# Mutations in a minibinder against a DUF6894 family protein

The binder covers a patch made of an exposed beta strand, one face of a helix and the acidic loop that follows it, with hydrophobic side chains lying between strand and helix. This surface belongs to a DUF6894 family protein from the Sinorhizobium/Ensifer group. The 68-residue binder pairs its third strand with the target's strand and lays its own helix alongside.

Target sequence: MRRYLFNIYAAGVVSRDEVGRKYPSDGPAVAYGQRIVDELTKDDDYRDAVIDVITASGRLVARLISSEAPLVYHVGQPTRQVSLH

Starting binder: MSEKRKATVNIWKSKKEKNRYRAIILVEGDEEPSRAEIGESEKLVRLIARVFLGEGYEITIYVKEEEN

Predicted structure:
Amino acid sequence: MRRYLFNIYAAGVVSRDEVGRKYPSDGPAVAYGQRIVDELTKDDDYRDAVIDVITASGRLVARLISSEAPLVYHVGQPTRQVSLH
Amino acid sequence: MSEKRKATVNIWKSKKEKNRYRAIILVEGDEEPSRAEIGESEKLVRLIARVFLGEGYEITIYVKEEEN
């Protein structure tokens, strides 16, 4: 079990996680963060929401945006989010 | 009769700083908060609580001013 922090940025304001949540690994933590950002972006005021998933040691695991973010044209694949490992 | 689980969201508004809120989301029976946060918007903090908990909770939100 590892503790992950979920910092949320939307509409020019921030919410900083002080406690975090425990997950067995990065994958489940990112999946949870993705669910949260997708729900937040259903609100028109927060369609620009971004969630940073960070380990307790300070490593940025992923920076998440809505899975329905606008399609960015690239040959072969759209790009919807940025993940850092 | 089976009831929804209860959760409490306590939000403290800073007396000294505009747009500074401390919030704690606690599910009844849990020893640790589901989330504790410092946010810049009460509206966002309220929405985060509903999204973090999801459906199936009876959510009570208290808004207070911080005591120094």

All structures and effects on binding were computed with a model, not measured.

1. The first mutant changed alanine 36 to arginine in the binder's third strand, where alanine made a backbone hydrogen bond with target Glu18 and touched Val19. Computed binding went down sharply. Arginine kept both contacts and also leaned against Glu18, so the contacts do not explain the loss.

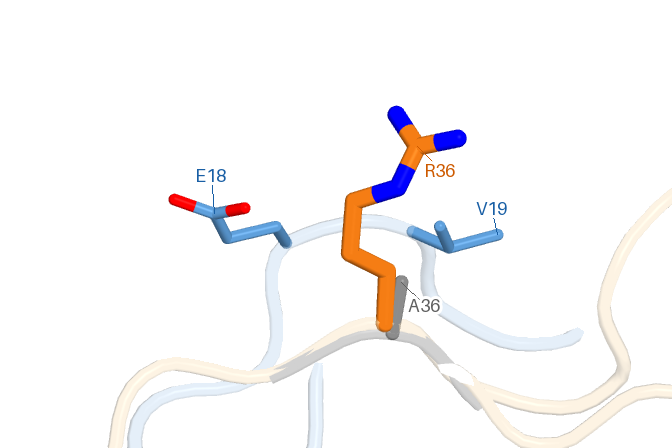
Alanine 36 (gray) to arginine (orange), with target Glu18 and Val19 in blue. These views use one predicted model apiece and draw its polar contacts as dashes; some don't hold up in repeat predictions, and the text doesn't count them.

2. Phenylalanine 52 to leucine was combined with lysine 64 to glutamate. Phe52, in the binder's helix, lay against target Arg21 and Tyr32, its backbone hydrogen-bonded to the latter; Lys64, in the fourth strand, had no lasting target contact. The mutant ranked higher and became the best design so far. Leu52 touched target Ile36, binder Arg35 gained a hydrogen bond to the backbone of target Ser15, and binder Arg22 lost its salt bridge to target Glu18. The binder may have settled differently, but neither mutation can be credited alone.

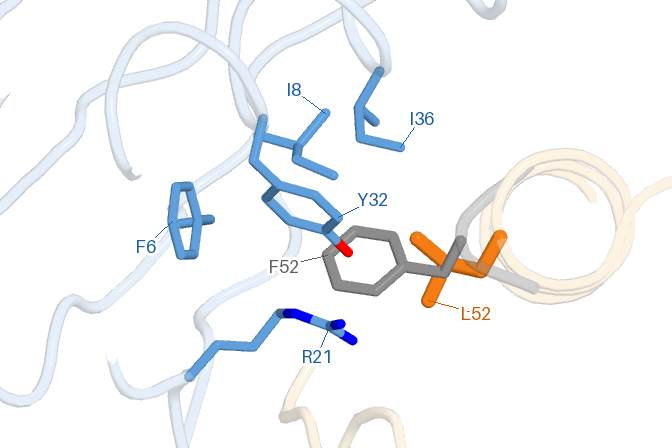
Phenylalanine 52 to leucine, near target Arg21, Tyr32 and Ile36.

3. Proline 33 to leucine altered a binder loop residue that only grazed target Val19. This was predicted to weaken binding greatly. Leucine hardly reached target Arg21, although binder Leu44 gained contact with target Val13. Proline's rigidity may help position the strand that follows.

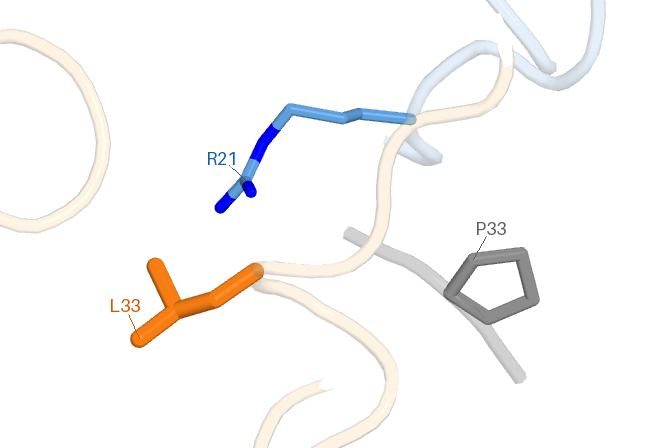
Proline 33 to leucine beside target Arg21, with the old binder laid onto the new pose.

4. In the third strand, glycine 39 to valine added a side chain where the binder had just brushed target Val14 and Ser15. Computed binding went down. Valine rested on Ser15, but its branched side chain may be too bulky here.

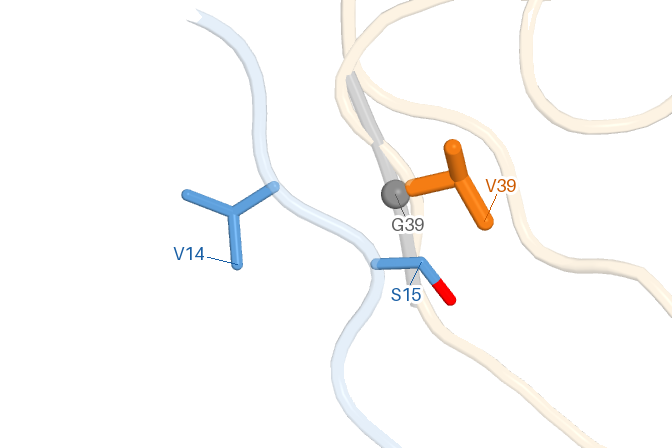
Glycine 39 to valine, with target Val14 and Ser15.

5. Glutamate 37 to tryptophan came with leucine 44 to tryptophan. Glu37, in the third strand, had hydrogen-bonded to target Ser15, while Leu44, in the helix, touched target Tyr46. The pair ranked far lower, and the model could not place the binder reliably. Either the lost hydrogen bond or crowding by the large rings could be responsible.

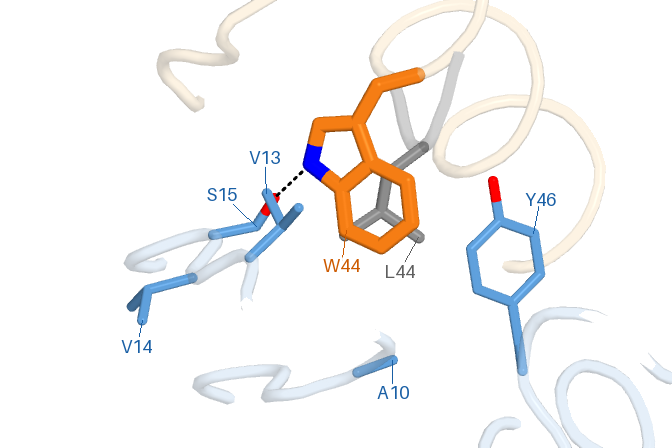
Leucine 44 to tryptophan, near target Val13, Ser15 and Tyr46.

6. Glutamate 37 to arginine, made alone, reversed the charge of the residue bonded to target Ser15. Computed binding fell steeply. No dependable complex emerged; a positive charge here might repel binder Arg35, its neighbor on the same face of the strand.

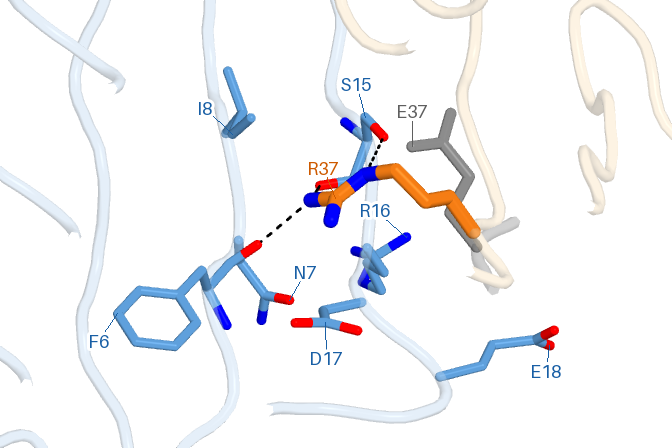
Glutamate 37 to arginine, with target Ser15, Arg16 and Asp17.

7. Glutamate 37 to asparagine offered target Ser15 a shorter, neutral partner. The mutant ranked far lower, with its placement uncertain. Polarity alone seems insufficient, suggesting that glutamate's reach, charge or both matter.

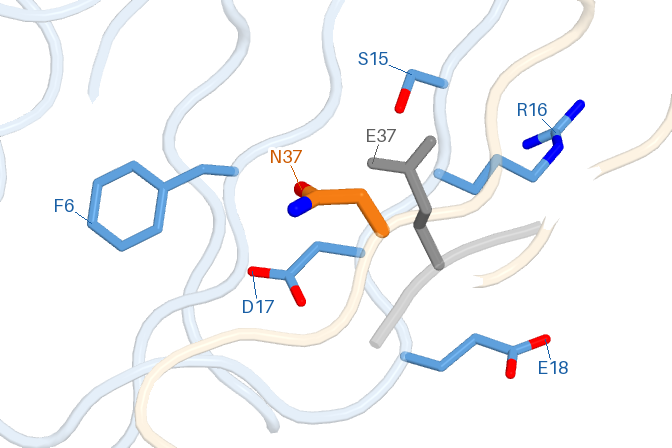
Glutamate 37 to asparagine, with target Phe6, Ser15 and Asp17.

8. Glutamate 37 to histidine and leucine 44 to glutamine replaced the side chains meeting target Ser15 and Tyr46, respectively. Together they were predicted to weaken binding severely, and the bound arrangement was unclear. Losing Glu37 may suffice to explain this, though glutamine also made a hydrophobic position polar.

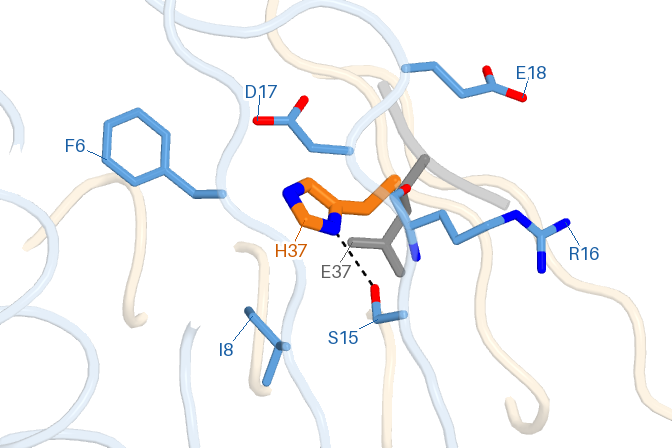
Glutamate 37 to histidine, near target Ile8, Ser15 and Asp17.

9. Glutamate 40 to proline was paired with lysine 43 to glutamine. Glu40, in a binder loop, touched target Val13 and Val14 and hydrogen-bonded to the Val14 backbone; Lys43, in the helix, formed a salt bridge with target Asp45 and lay against Tyr46. Computed binding dropped greatly, leaving no trustworthy pose. Proline lacks a backbone amide hydrogen and glutamine lacks a charge, so both strand pairing and the salt bridge may have suffered.

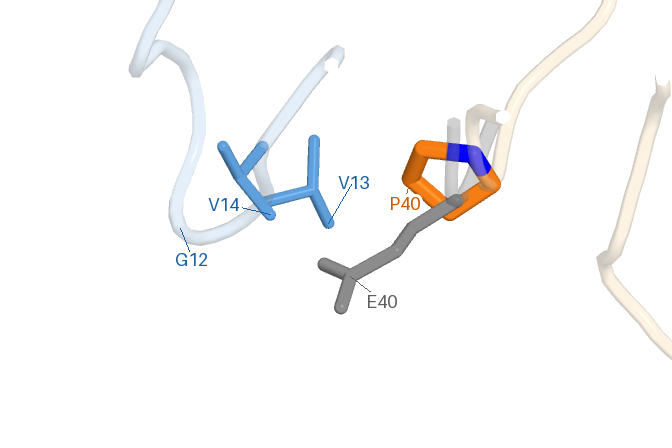
Glutamate 40 to proline, with target Gly12, Val13 and Val14.

10. Leucine 44 to tryptophan and isoleucine 48 to glutamine changed helix residues that touched target Tyr46 and Ile8, respectively. This mutant ranked far lower and could not be positioned with confidence. Excess bulk or a polar amide could have disrupted the hydrophobic packing.

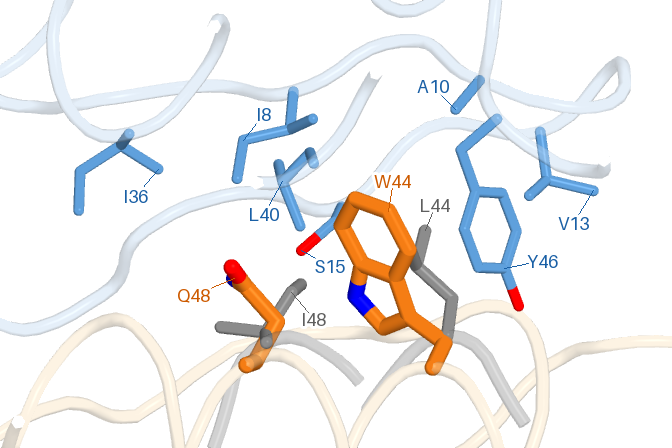
Leucine 44 to tryptophan and isoleucine 48 to glutamine, near target Ile8, Leu40 and Tyr46.

11. Glutamate 40 to arginine and lysine 43 to glycine replaced the binder's partners for target Val13 and Val14, and for Asp45 and Tyr46. Predicted binding was much weaker. Arg40 kept the backbone pairing with Val14 but lost the side-chain hydrogen bond, while Gly43 made no salt bridge and scarcely reached Tyr46. These losses probably contributed, and glycine may also loosen the helix.

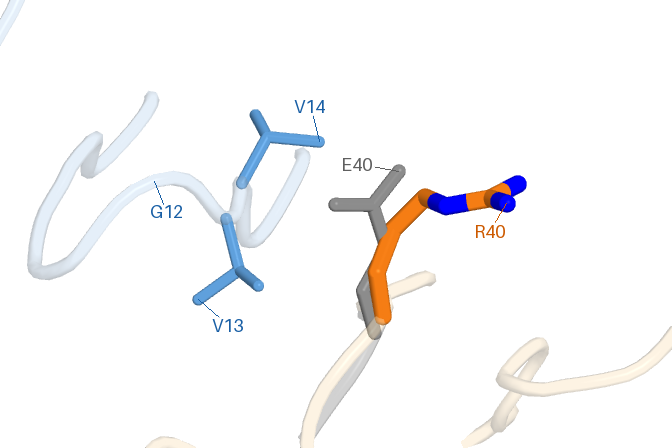
Glutamate 40 to arginine, with target Gly12, Val13 and Val14.

12. Glutamate 40 to tyrosine accompanied leucine 44 to phenylalanine, at positions that had bonded to target Val14 and touched target Tyr46. Computed binding went far down. Phe44 spread across target Ile8, Ala10, Val13, Ser15 and Tyr46, but Tyr40 touched Val14 without hydrogen bonds. The wider packing apparently did not make up for those bonds, or was itself too tight.

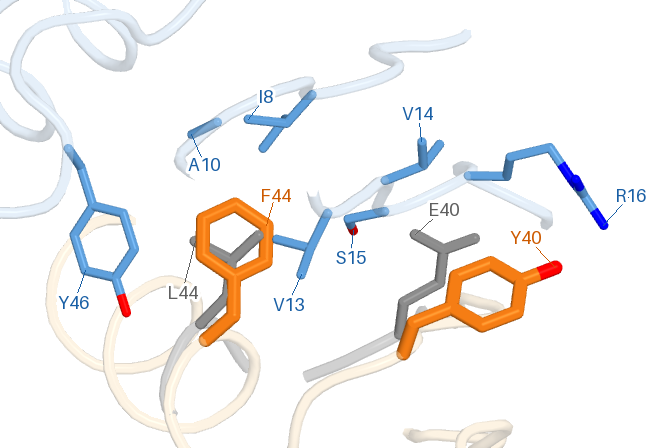
Leucine 44 to phenylalanine and glutamate 40 to tyrosine, near target Val13, Val14 and Tyr46.

13. Leucine 47 to lysine changed a helix residue lying against target Leu40, Asp43 and Tyr46. It was predicted to strengthen binding and was carried forward. Lysine retained those contacts and added a salt bridge to Asp43, while binder Arg35 gained contact with target Ile8. Lysine probably suits this boundary because its carbon chain packs like leucine while its tip reaches the acidic loop.

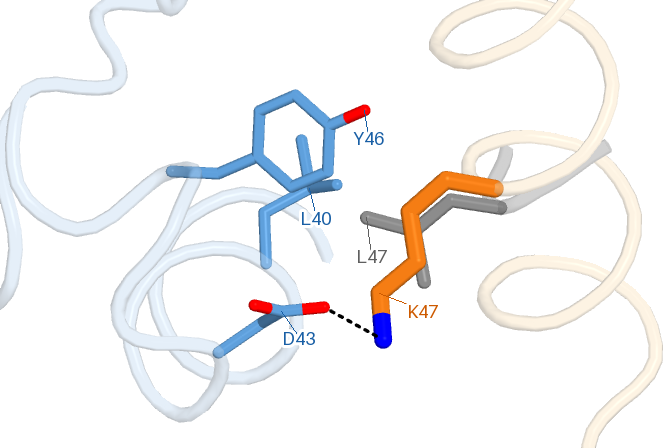
Leucine 47 to lysine, with target Leu40, Asp43 and Tyr46.

14. Glycine 39 to valine, beside target Val14 and Ser15, was combined with lysine 47 to methionine, at the salt bridge to target Asp43. The mutant ranked lower than the best design so far. Val39 touched Ser15, and Met47 preserved the packing without the charge pair. Both may have cost something, since valine alone had already ranked lower.

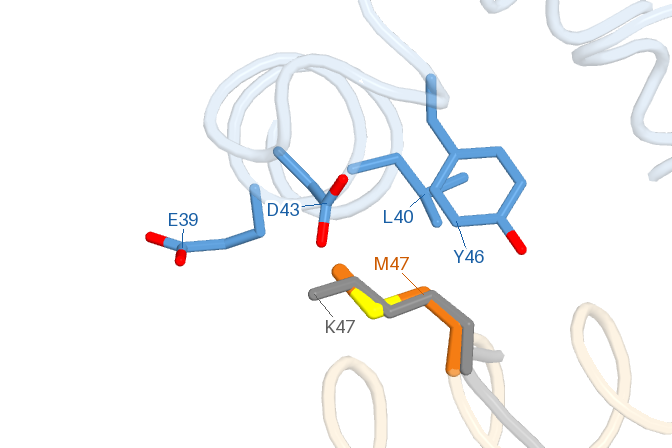
Lysine 47 to methionine, near target Leu40, Asp43 and Tyr46.

15. Glycine 39 to tyrosine came with leucine 44 to isoleucine. Gly39 had skimmed target Val14 and Ser15, and Leu44 now touched target Val13 and Tyr46. Computed binding declined steeply, with no reliable placement. Tyrosine may not fit so near the target strand, although isoleucine's effect was not separated.

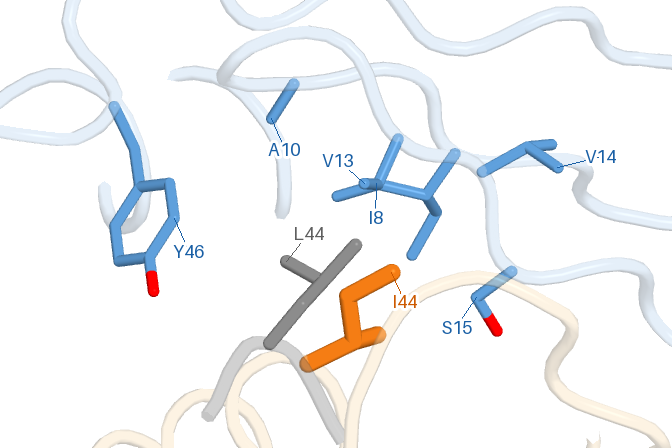
Leucine 44 to isoleucine near target Val13 and Tyr46, with the mutant laid onto the earlier design's pose.

16. Serine 34 to leucine and glycine 39 to alanine both lay in the third strand, where Ser34 had grazed target Arg21, and Gly39 target Val14 and Ser15. Computed binding went up, and both were kept. Leu34 still hardly met Arg21, Ala39 rested on Ser15, and binder Leu44 gained contact with Val14 and Ser15. A methyl group may fill a space too small for valine, though Leu34 could also have contributed.

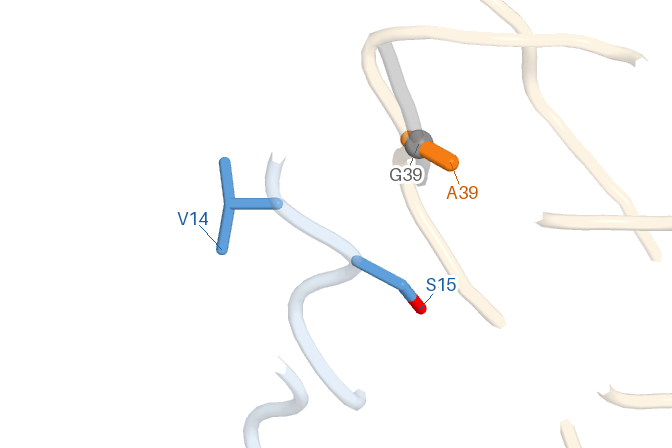
Glycine 39 to alanine, with target Val14 and Ser15.

17. Leucine 52 to phenylalanine restored the starting residue where leucine touched target Ile36. Computed binding was essentially unchanged, so leucine stayed. The ring reached target Ile8, Tyr32 and Ile36, while binder Leu44 lost contact with target Ser15. Either side chain seems acceptable in this background.

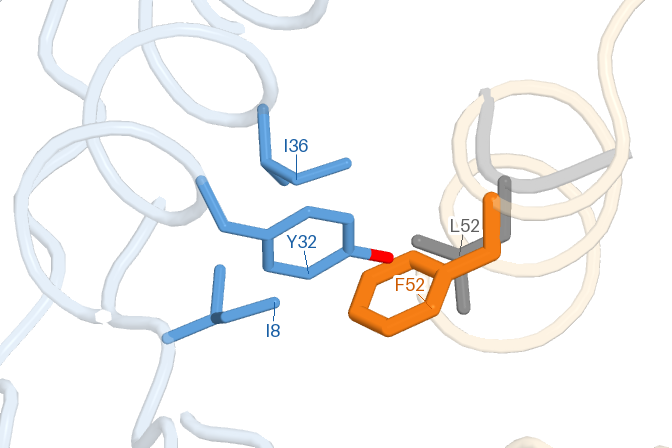
Leucine 52 to phenylalanine, with target Ile8, Tyr32 and Ile36.

The best design overall was mutant 16, which ranked far higher than the start and had a confidently predicted interface. It carried serine 34 to leucine, glycine 39 to alanine, leucine 47 to lysine, phenylalanine 52 to leucine and lysine 64 to glutamate.

Final binder: MSEKRKATVNIWKSKKEKNRYRAIILVEGDEEPLRAEIAESEKLVRKIARVLLGEGYEITIYVEEEEN

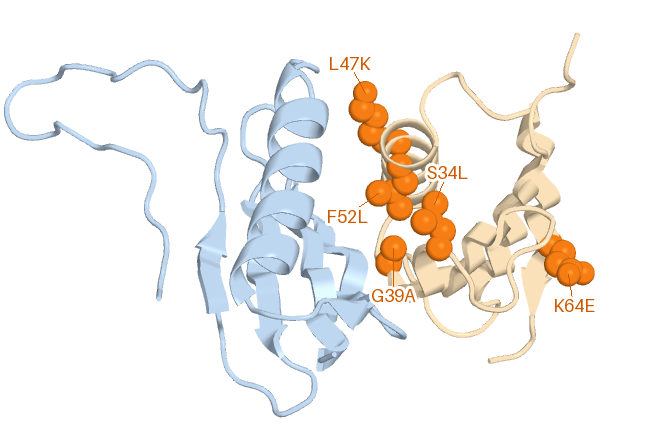
The final complex, with the target pale blue, the binder pale orange and side chains that differ from the start as orange spheres.

Along the target's strand, the predictions favor backbone pairing from binder Ala36, Ile38 and Glu40 to target Glu18, Arg16 and Val14. Polar side chains support this pairing: binder Arg35 forms a salt bridge with target Asp17, binder Glu37 bonds to target Ser15, and binder Glu40 to the backbone of target Val14. Binder position 39 appears to need a small residue such as alanine.

On the binder's helix, the predictions favor aliphatic residues at 44, 48 and 51 to cover target Val13, Tyr46, Ile8, Ile36 and Leu40, with leucine or phenylalanine at 52. Lysines at binder positions 43 and 47 complement target Asp45 and Asp43. The predictions argue against replacing binder Pro33 or Glu37, placing arginine at 36, or going larger than alanine at 39. Replacing binder Glu40, Lys43, Leu44 or Ile48 also looks risky, although these were changed only in double mutants.